# Fitting a nanobody to a YafQ family toxin

The site on this toxin mixes two kinds of chemistry. Leucines, an isoleucine and aromatic rings offer a nonpolar surface, while lysines, an arginine and acidic residues lie among them, mostly on helices. A binder has to cover the oily parts without stripping water from charged groups and leaving them unpaired.

The target is a YafQ family toxin from a type II toxin-antitoxin system in Bacteroidota, and the binder is a 124-residue nanobody. All structures and effects on binding here are computed, and none has been tested by experiment.

Target sequence: MYRLEYTTNFKKDLKTCKKRGLELHLLQRVIDILQETGTLPNQYRPHKLSGKFEGLWECHIKSDWLLIWQQNDTELVLIMTDTGTHADLY

Starting nanobody: QVQLVETGGGLVQPGGSLRLSCTASGFTFSDYYMNWVRQAPGKGLEWLSLISGSGSRISYADSVKGRFTISRDNAKNTLYLQMNSLQPDDTAVYFCARAEISEPDWMINFLDHWGQGTQVTVSS

A model of the two together, with the target as the first chain:
């Protein structure tokens, strides 16, 4: 099981998602799966990012709802960095 | 119509025990993290404990760790708090609450539905 950390930016993003009416318990479901094994089922389309978010991971909670995180498999740490729509993040 | 109803509060002597219950309706109980929060007279809200939907993840505030035990029965849509070794500073109104998301620093900000509370008084 991974140790979970949330950045200040992620906490700000959560407030934005709540204001938009996004169902945050769906985000919690994805985080729970990640925390347990460090992997996600293919339906969430997890992948590594390049460019602006080089070295971070991204997945899709829903078609226009993204989660971005940093993963350290040596220390078993997950750092939640960003969440929101494509427009909010890019 | 999400509803949470706490029961089991009362008067107890120092060192005593109580078991609180919270019955949930109006949502799929097993999908949500559930929490206990208390408010002592004249004080702010204090988060106490959480439990994941399946019951596999549990956390406690340091003030109650080792004395309080959270549990749930998803077949009965009921959340529990077993409180042992109660002291006068445990006197408070105790609330169960549903979490939108589990985040230790902001937990109270993401509790979207609350019960009415049940009074626990620890006094000799």
């Amino acid at each position: 099981m991974y140790r979970l950390e949330y950045t200040t930016n992620f906490k700000k993003d959560l407030k934005t998602c709540k204001k938009r009416g996004l169902e945050l318990h769906l985000l919690q479901r994805v985080i729970d799966i990640l925390q347990e094994t460090g992997t996600l089922p293919n339906q969430y389309r997890p992948h590594k990012l390049s460019g602006k978010f080089e070295g971070l991971w991204e997945c899709h909670i829903k078609s226009d709802w993204l989660l971005i995180w940093q993963q350290n498999d040596t220390e078993l740490v997950l750092i939640m960095t960003d969440t929101g729509t494509h427009a909010d993040l890019y | 119509q999400v509803q949470l109803v706490e029961t089991g509060g009362g008067l107890v002597q120092p060192g005593g025990s109580l078991r609180l219950s919270c019955t949930a309706s109006g949502f799929t109980f097993s999908d949500y993290y559930m929490n206990w929060v208390r408010q002592a007279p004249g004080k702010g809200l204090e988060w106490l404990s959480l439990i994941s939907g399946s019951g596999s993840r549990i956390s406690y505030a340091d003030s109650v760790k080792g004395r309080f035990t959270i549990s749930r029965d998803n077949a009965k849509n009921t959340l529990y708090l077993q409180m042992n070794s109660l002291q006068p500073d445990d006197t408070a109104v105790y609330f169960c609450a549903r979490a939108e998301i589990s985040e230790p620093d902001w937990m109270i900000n993401f509790l979207d539905h609350w019960g009415q509370g049940t009074q626990v008084t620890v006094s000799s």

Residues are numbered sequentially along each chain, without an antibody numbering scheme. Every mutation is in the nanobody, whose binding loops are CDR1, CDR2 and CDR3. Each design is made from the running best and compared with it.

## 1. N109E

For binding to the toxin, is the N109E variant an upgrade or a downgrade?

Prediction: A large upgrade.

In CDR3, N109 makes a backbone hydrogen bond with the target's K18. Glutamate instead forms salt bridges with target K11 and K15, so a negative charge seems well suited to this lysine-rich helix. This design becomes the running best.

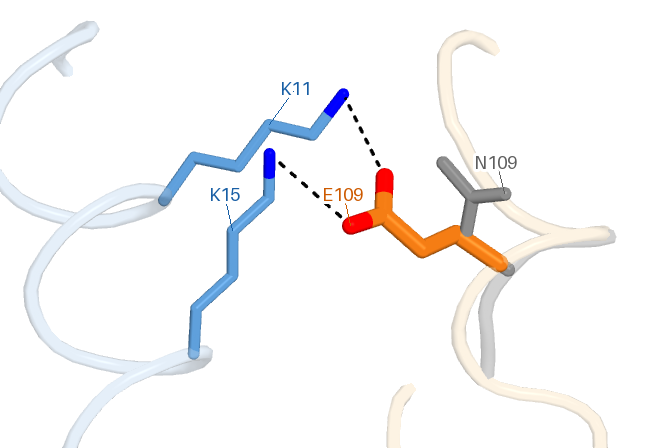
N109E beside target K11 and K15, with the old side chain gray, the new one orange and target residues blue. The close-ups each come from a single predicted structure, whose polar contacts are dashed; some don't hold up in repeat predictions, and the text doesn't count them.

## 2. I101W

Would the nanobody bind better or worse after I101W?

Prediction: Worse, apparently.

I101, in CDR3, nestles against target L14, L24, L27 and Q28. Tryptophan reaches further, to target Y6, F10 and I31, but leaves L24. The binder also loses Y32's hydrogen bond to target H25 and E109's salt bridge to target K11. The bulky ring may be displacing its surroundings, and isoleucine stays.

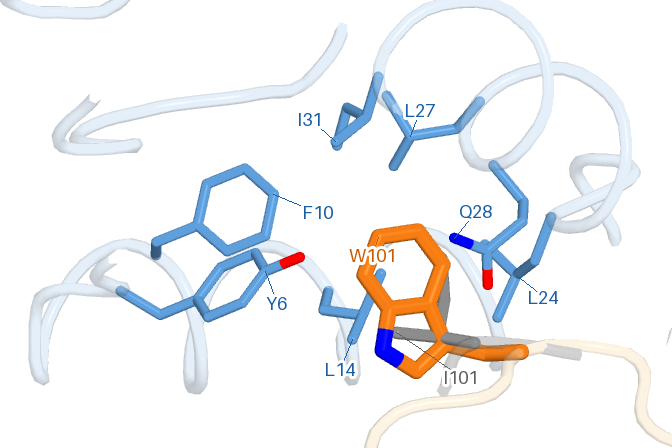
I101W among target Y6, F10, L14, L24, L27, Q28 and I31.

## 3. R57G and E109P

Might the variant with R57G and E109P be expected to bind more poorly?

Prediction: Yes, far poorer binding is expected.

R57, in CDR2, forms salt bridges with target D32 and E36 and a hydrogen bond with Q35, while E109 pairs with the target's lysines. Glycine and proline remove those charges and may disturb the loops. The variant cannot be placed reliably on the toxin, and neither mutation can be blamed alone. Both are dropped.

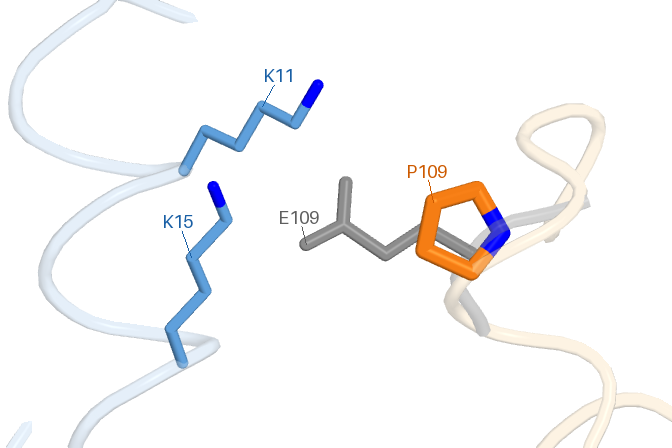
E109P near target K11 and K15, with the variant laid onto the earlier design's pose.

## 4. E103M and W106Y

How do E103M and W106Y change affinity for the target?

Prediction: They probably leave it unchanged.

Both sit in CDR3. Methionine keeps E103's contact with target Y6 and adds K11 and L14. W106 lies against those same residues, but tyrosine finds no lasting contact. A gain may be offsetting a loss, though the pair cannot show that. Neither is kept.

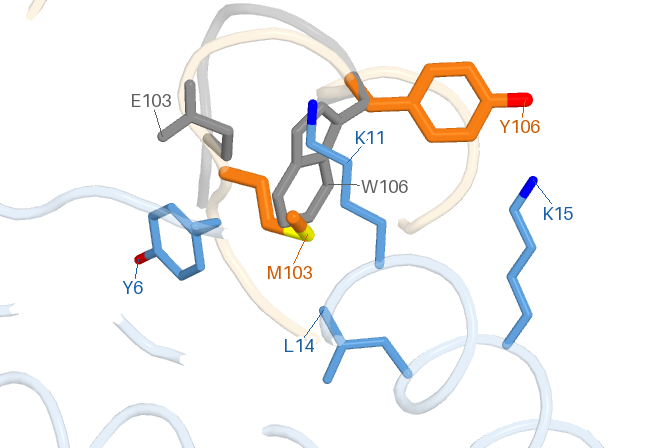
E103M and W106Y with target Y6, K11, L14 and K15.

## 5. W106I

Any binding penalty from W106I?

Prediction: None, and no bonus either.

Isoleucine gives up the tryptophan's packing against target Y6, K11 and L14. Its neighbors may compensate: binder S102 gains a backbone hydrogen bond with target Y6, and binder E103 replaces E109 as the partner of target K11. The running best keeps W106.

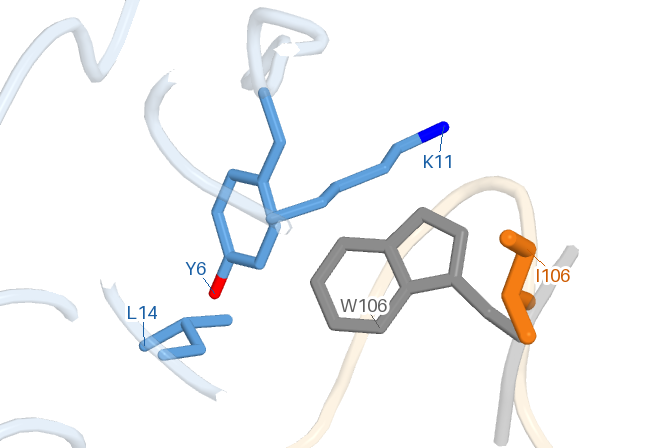
W106I beside target Y6, K11 and L14.

## 6. W106I and F110L

Is the variant combining W106I and F110L an upgrade or a downgrade for binding?

Prediction: A large downgrade.

F110, in CDR3, covers target K11, L14 and L24, whereas leucine only grazes L14 and K18. I106 again has no stable contact. Since W106I alone is neutral, the damage points to F110L, at least in this pairing. Leucine is probably too small to replace the ring, and both mutations are dropped.

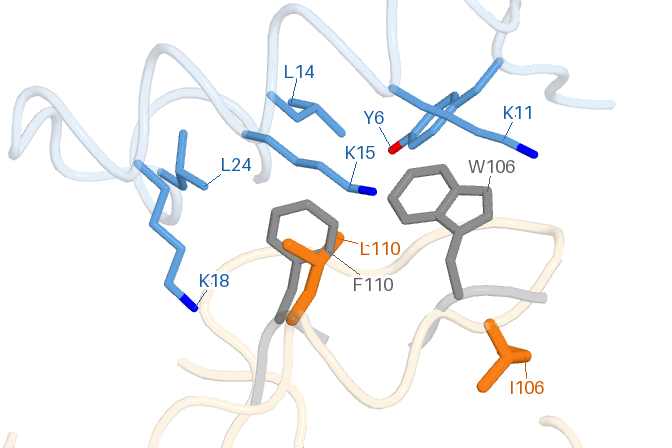
F110L and W106I with target Y6, K11, L14, K15, K18 and L24.

## 7. S102D

Would binding be better or worse after S102D?

Prediction: Worse, it seems.

This CDR3 position keeps its backbone hydrogen bond with target Q28 and adds another with Y6. Nearby, binder D105 replaces E109 in pairing with target K11, and binder W106 comes away from target Y6 and L14. The rearrangement may cost more than the new contacts return, so serine stays.

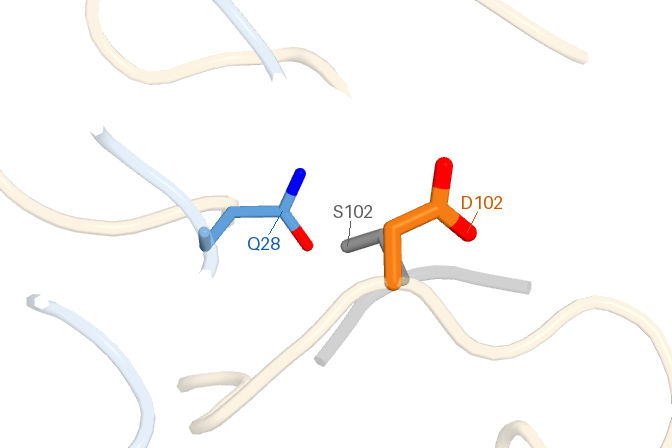
S102D next to target Q28.

## 8. I101Y

Might the I101Y variant be expected to bind more poorly?

Prediction: No; it should bind better.

Tyrosine retains isoleucine's contacts with target L14, L24, L27 and Q28, extends to Y6 and I31, and hydrogen bonds to Y6. Unlike tryptophan, it gains reach without leaving L24, which suggests that a single ring fits more comfortably. I101Y joins N109E in the running best.

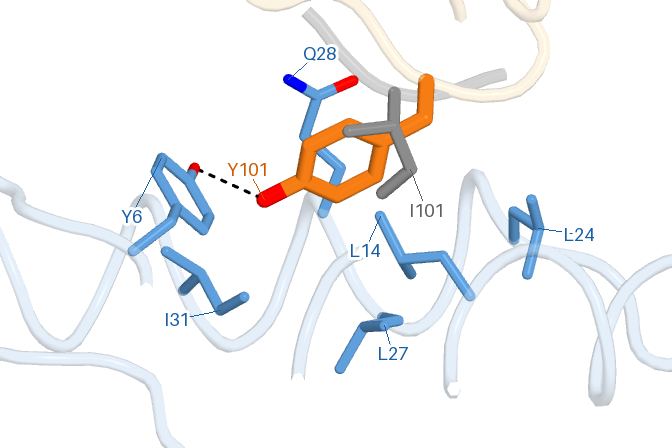
I101Y among target Y6, L14, L24, L27, Q28 and I31.

## 9. W106I alongside Y101

How does W106I change affinity now that the binder carries Y101?

Prediction: It probably lowers it.

Tryptophan's packing against target Y6, K11 and L14 shrinks to a light brush with L14, and target K11 switches from binder E109 to D105. Design 5 loses similar packing at no cost, so the contacts do not explain the difference. The effect seems to depend on the rest of the loop. W106 stays.

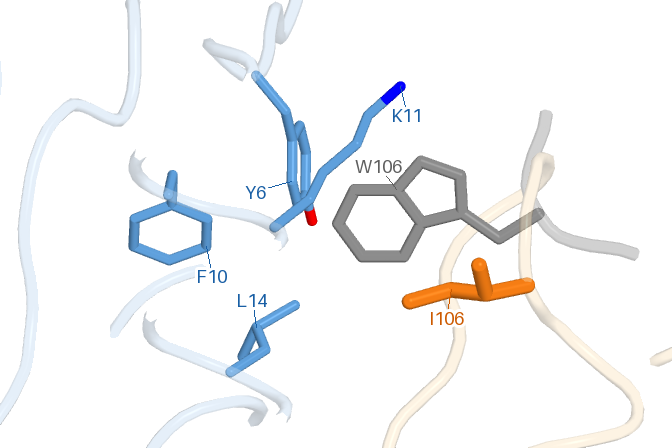
W106I with target Y6, F10, K11 and L14.

## 10. Y101I and E103I

Any binding penalty from Y101I with E103I?

Prediction: None; it's a bonus.

Position 101 gives up target Y6 and I31. I103 rests against target Y6 and L14, where glutamate reaches only Y6. Binder P104 also meets Y6, while W106 leaves L14.

This variant is simply design 1 plus E103I, and it outranks a design that already beats design 1, so E103I earns the credit. A branched nonpolar side chain plausibly suits this patch better than a charged one. The running best now carries E103I and N109E.

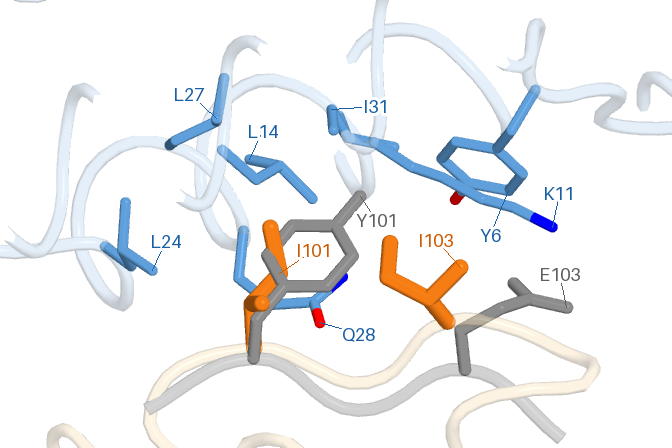
Y101I and E103I with target Y6, K11, L14, L24, L27, Q28 and I31.

## 11. D31Y and E100Q

For binding, do D31Y and E100Q amount to an upgrade or a downgrade?

Prediction: Neither; a sideways move.

In CDR1, D31 forms a salt bridge with target R29, while tyrosine only skims R29 and H25. In CDR3, Q100 loses glutamate's salt bridge with target K18 but keeps the L24 contact and the backbone hydrogen bond with H25. These charge pairs seem dispensable, perhaps because water competes for them. Neither mutation is kept.

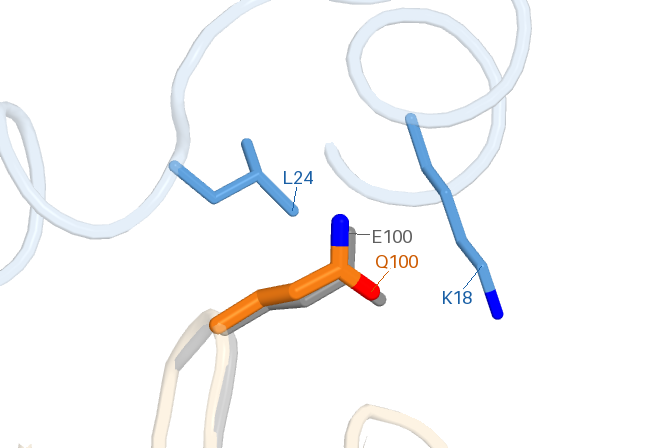
E100Q beside target K18 and L24.

## 12. I101W alongside I103

With I103 in place, would the nanobody bind better or worse after I101W?

Prediction: Much worse, apparently.

Tryptophan again gains target Y6, F10 and I31 at the expense of L24. Although binder W106 regains target L14, binder I103 loses it, and P104 comes away from target Y6. The double ring may be crowding out useful neighbors. The running best is unchanged.

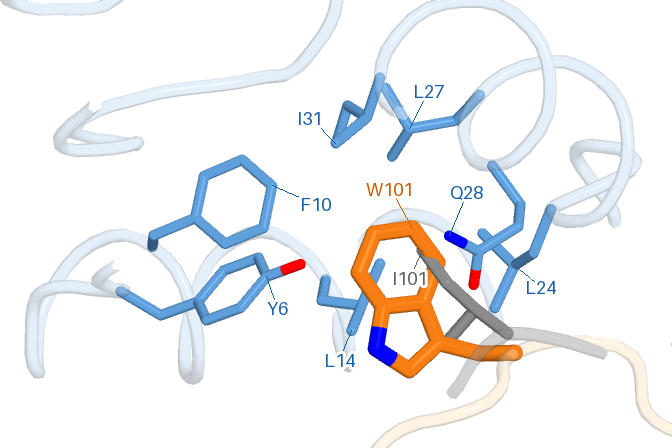
I101W surrounded by target Y6, F10, L14, L24, L27, Q28 and I31.

## 13. S102L and P104F

Might S102L and P104F together be expected to weaken binding?

Prediction: Yes, far weaker binding is expected.

Locally, little changes: position 102 keeps its backbone hydrogen bond with target Q28, and 104 still touches target Y6. Over in CDR2, however, R57 loses its packing and hydrogen bond with target D32 and its salt bridge with E36. Adding bulk and removing a rigid proline may shift how the nanobody sits. The effects cannot be separated, and both mutations are dropped.

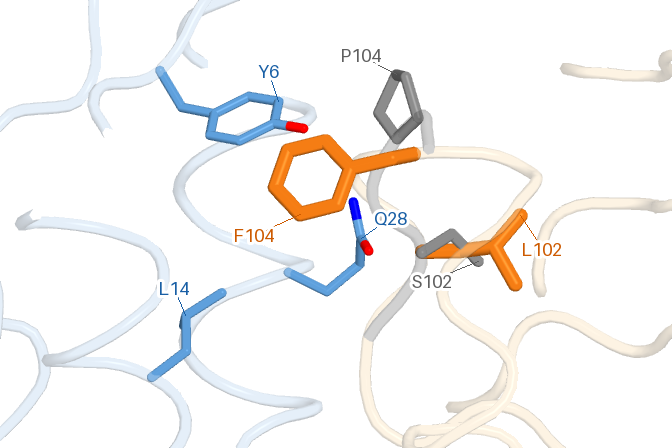
S102L and P104F with target Y6, L14 and Q28.

## 14. E100D

How does E100D change affinity for the toxin?

Prediction: It probably leaves it unchanged.

The shorter aspartate no longer reaches target K18, but it still touches L24 and bonds backbone to backbone with H25. As in design 11, the salt bridge appears to matter little. The running best keeps E100.

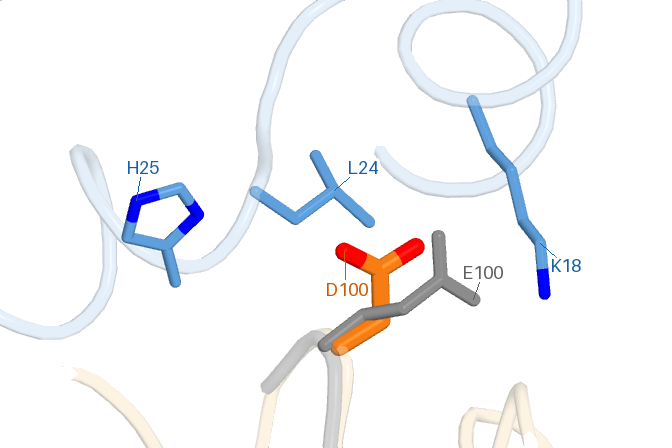
E100D near target K18, L24 and H25.

## 15. S102A

Any binding penalty from S102A?

Prediction: None, but no bonus either.

Alanine lacks serine's hydroxyl, yet the hydrogen bond with target Q28 survives because it runs through the backbone. A small, uncharged residue may be all this position needs. Serine is retained.

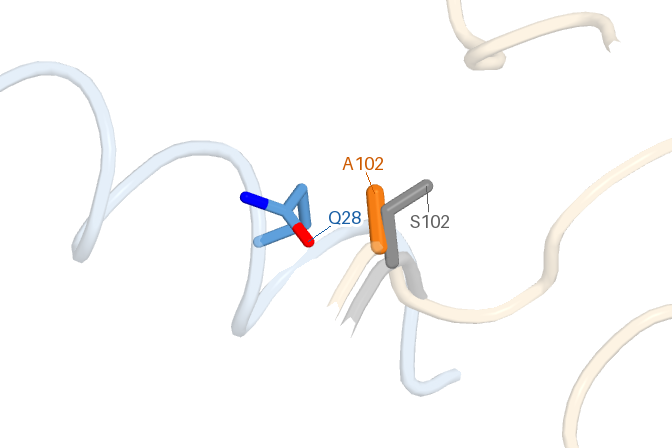
S102A next to target Q28.

## 16. D31Q

Is the D31Q variant an upgrade or a downgrade for binding?

Prediction: Neither; it moves sideways.

Glutamine trades the salt bridge with target R29 for glancing contact with H25 and R29. Together with design 11, this suggests that the binder depends little on this CDR1 side chain. D31 stays.

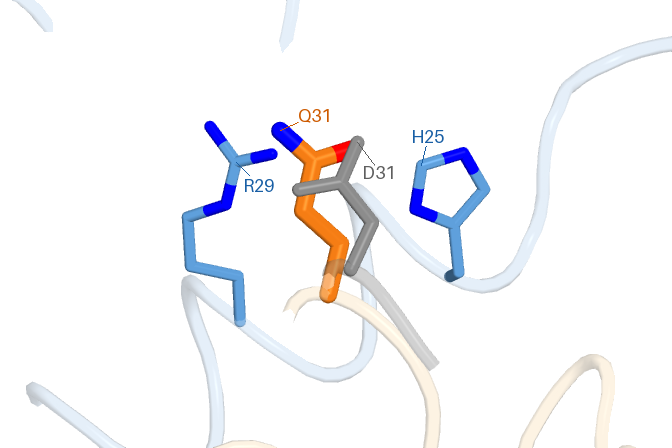
D31Q beside target H25 and R29.

## 17. I101F and W106L

Would the nanobody bind better or worse after I101F and W106L?

Prediction: Better.

Phenylalanine keeps target L14, L24, L27 and Q28 and adds Y6, F10 and I31. Leucine at 106 preserves the contact with target K11, which binder I103 now touches too. Fuller packing at 101 or less bulk at 106 could be responsible, and this design cannot say which. Both mutations enter the running best.

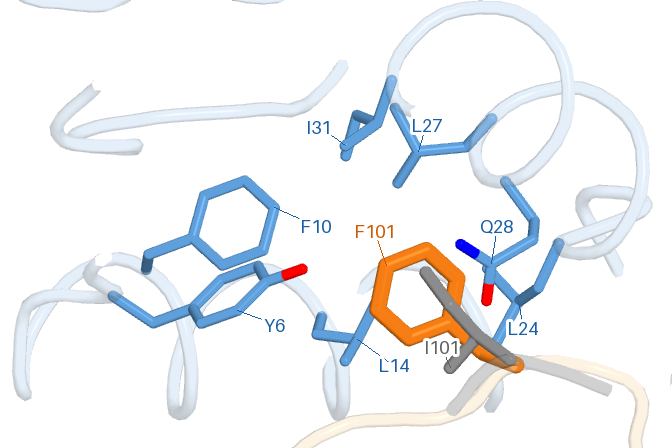
I101F among target Y6, F10, L14, L24, L27, Q28 and I31.

## 18. Y33K

Might the Y33K variant be expected to bind more poorly?

Prediction: Yes, poorer binding is expected.

Y33, in CDR1, lies against target Q28 and D32 and hydrogen bonds to D32. Lysine offers only a salt bridge to D32. Other links also go: binder D31 to target R29, and the hydrogen bonds from binder Y32 to target H25 and from binder R57 to the backbone of target D32. A charge pair seems a poor substitute for the ring, so Y33 stays.

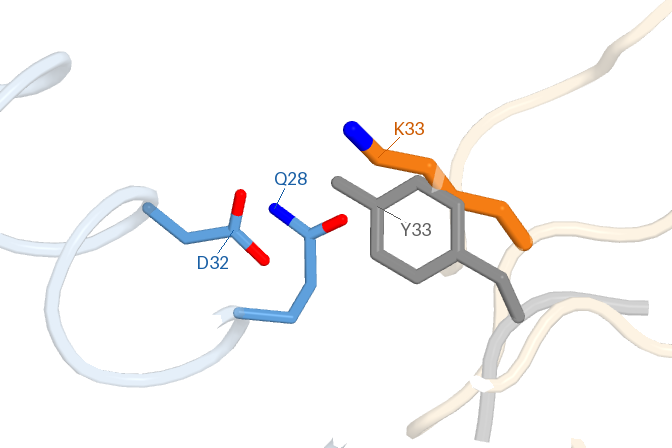
Y33K with target Q28 and D32.

## 19. F101I

How does F101I change affinity for the target?

Prediction: It probably leaves it about the same.

Isoleucine lets go of target Y6, F10 and I31 while holding L14, L24, L27 and Q28. The ring's extra reach therefore seems unnecessary alongside I103 and L106, which hints that W106L contributes to the gain in design 17. The running best keeps F101.

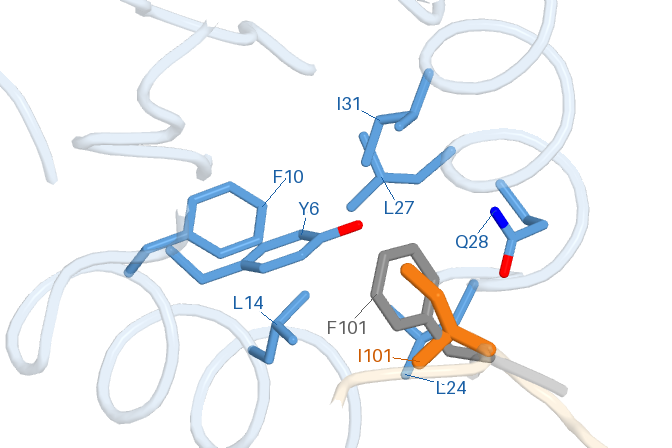
F101I among target Y6, F10, L14, L24, L27, Q28 and I31.

## What this target wants from a binder

The best design overall is design 17, carrying I101F, E103I, W106L and N109E. It is predicted to bind far better than the starting nanobody, and its interface is modeled with confidence.

Final nanobody: QVQLVETGGGLVQPGGSLRLSCTASGFTFSDYYMNWVRQAPGKGLEWLSLISGSGSRISYADSVKGRFTISRDNAKNTLYLQMNSLQPDDTAVYFCARAEFSIPDLMIEFLDHWGQGTQVTVSS

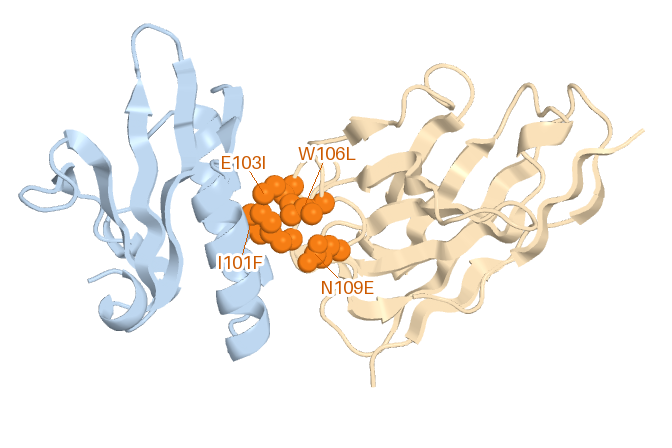
The final complex, with the target pale blue, the binder pale orange and side chains that differ from the start as orange spheres.

The predictions favor a nonpolar CDR3 core over the target's Y6, L14, L24 and L27. Binder position 101 accepts isoleucine, phenylalanine or tyrosine, all of which keep contact with target L24. Position 103 does well with isoleucine, and 110 with phenylalanine. Position 106 depends on its neighbors, with leucine serving in the best design.

Around that core, the predictions favor tyrosine at binder position 33 and a small residue at 102. Glutamate at 109 brings a large predicted gain, although its salt bridges to the target's lysines are absent from the final model. R57 faces the target's acidic D32 and E36 and looks worth keeping, as does the binder's P104, though neither is mutated alone. The salt bridges from binder positions 31 and 100 appear optional.

The changes to avoid, by these predictions, are tryptophan at 101, aspartate at 102 and lysine at 33, along with the pairs R57G and E109P, W106I and F110L, and S102L and P104F. A side chain that touches more of this toxin is not necessarily better, so judge each mutation by what happens across the whole interface.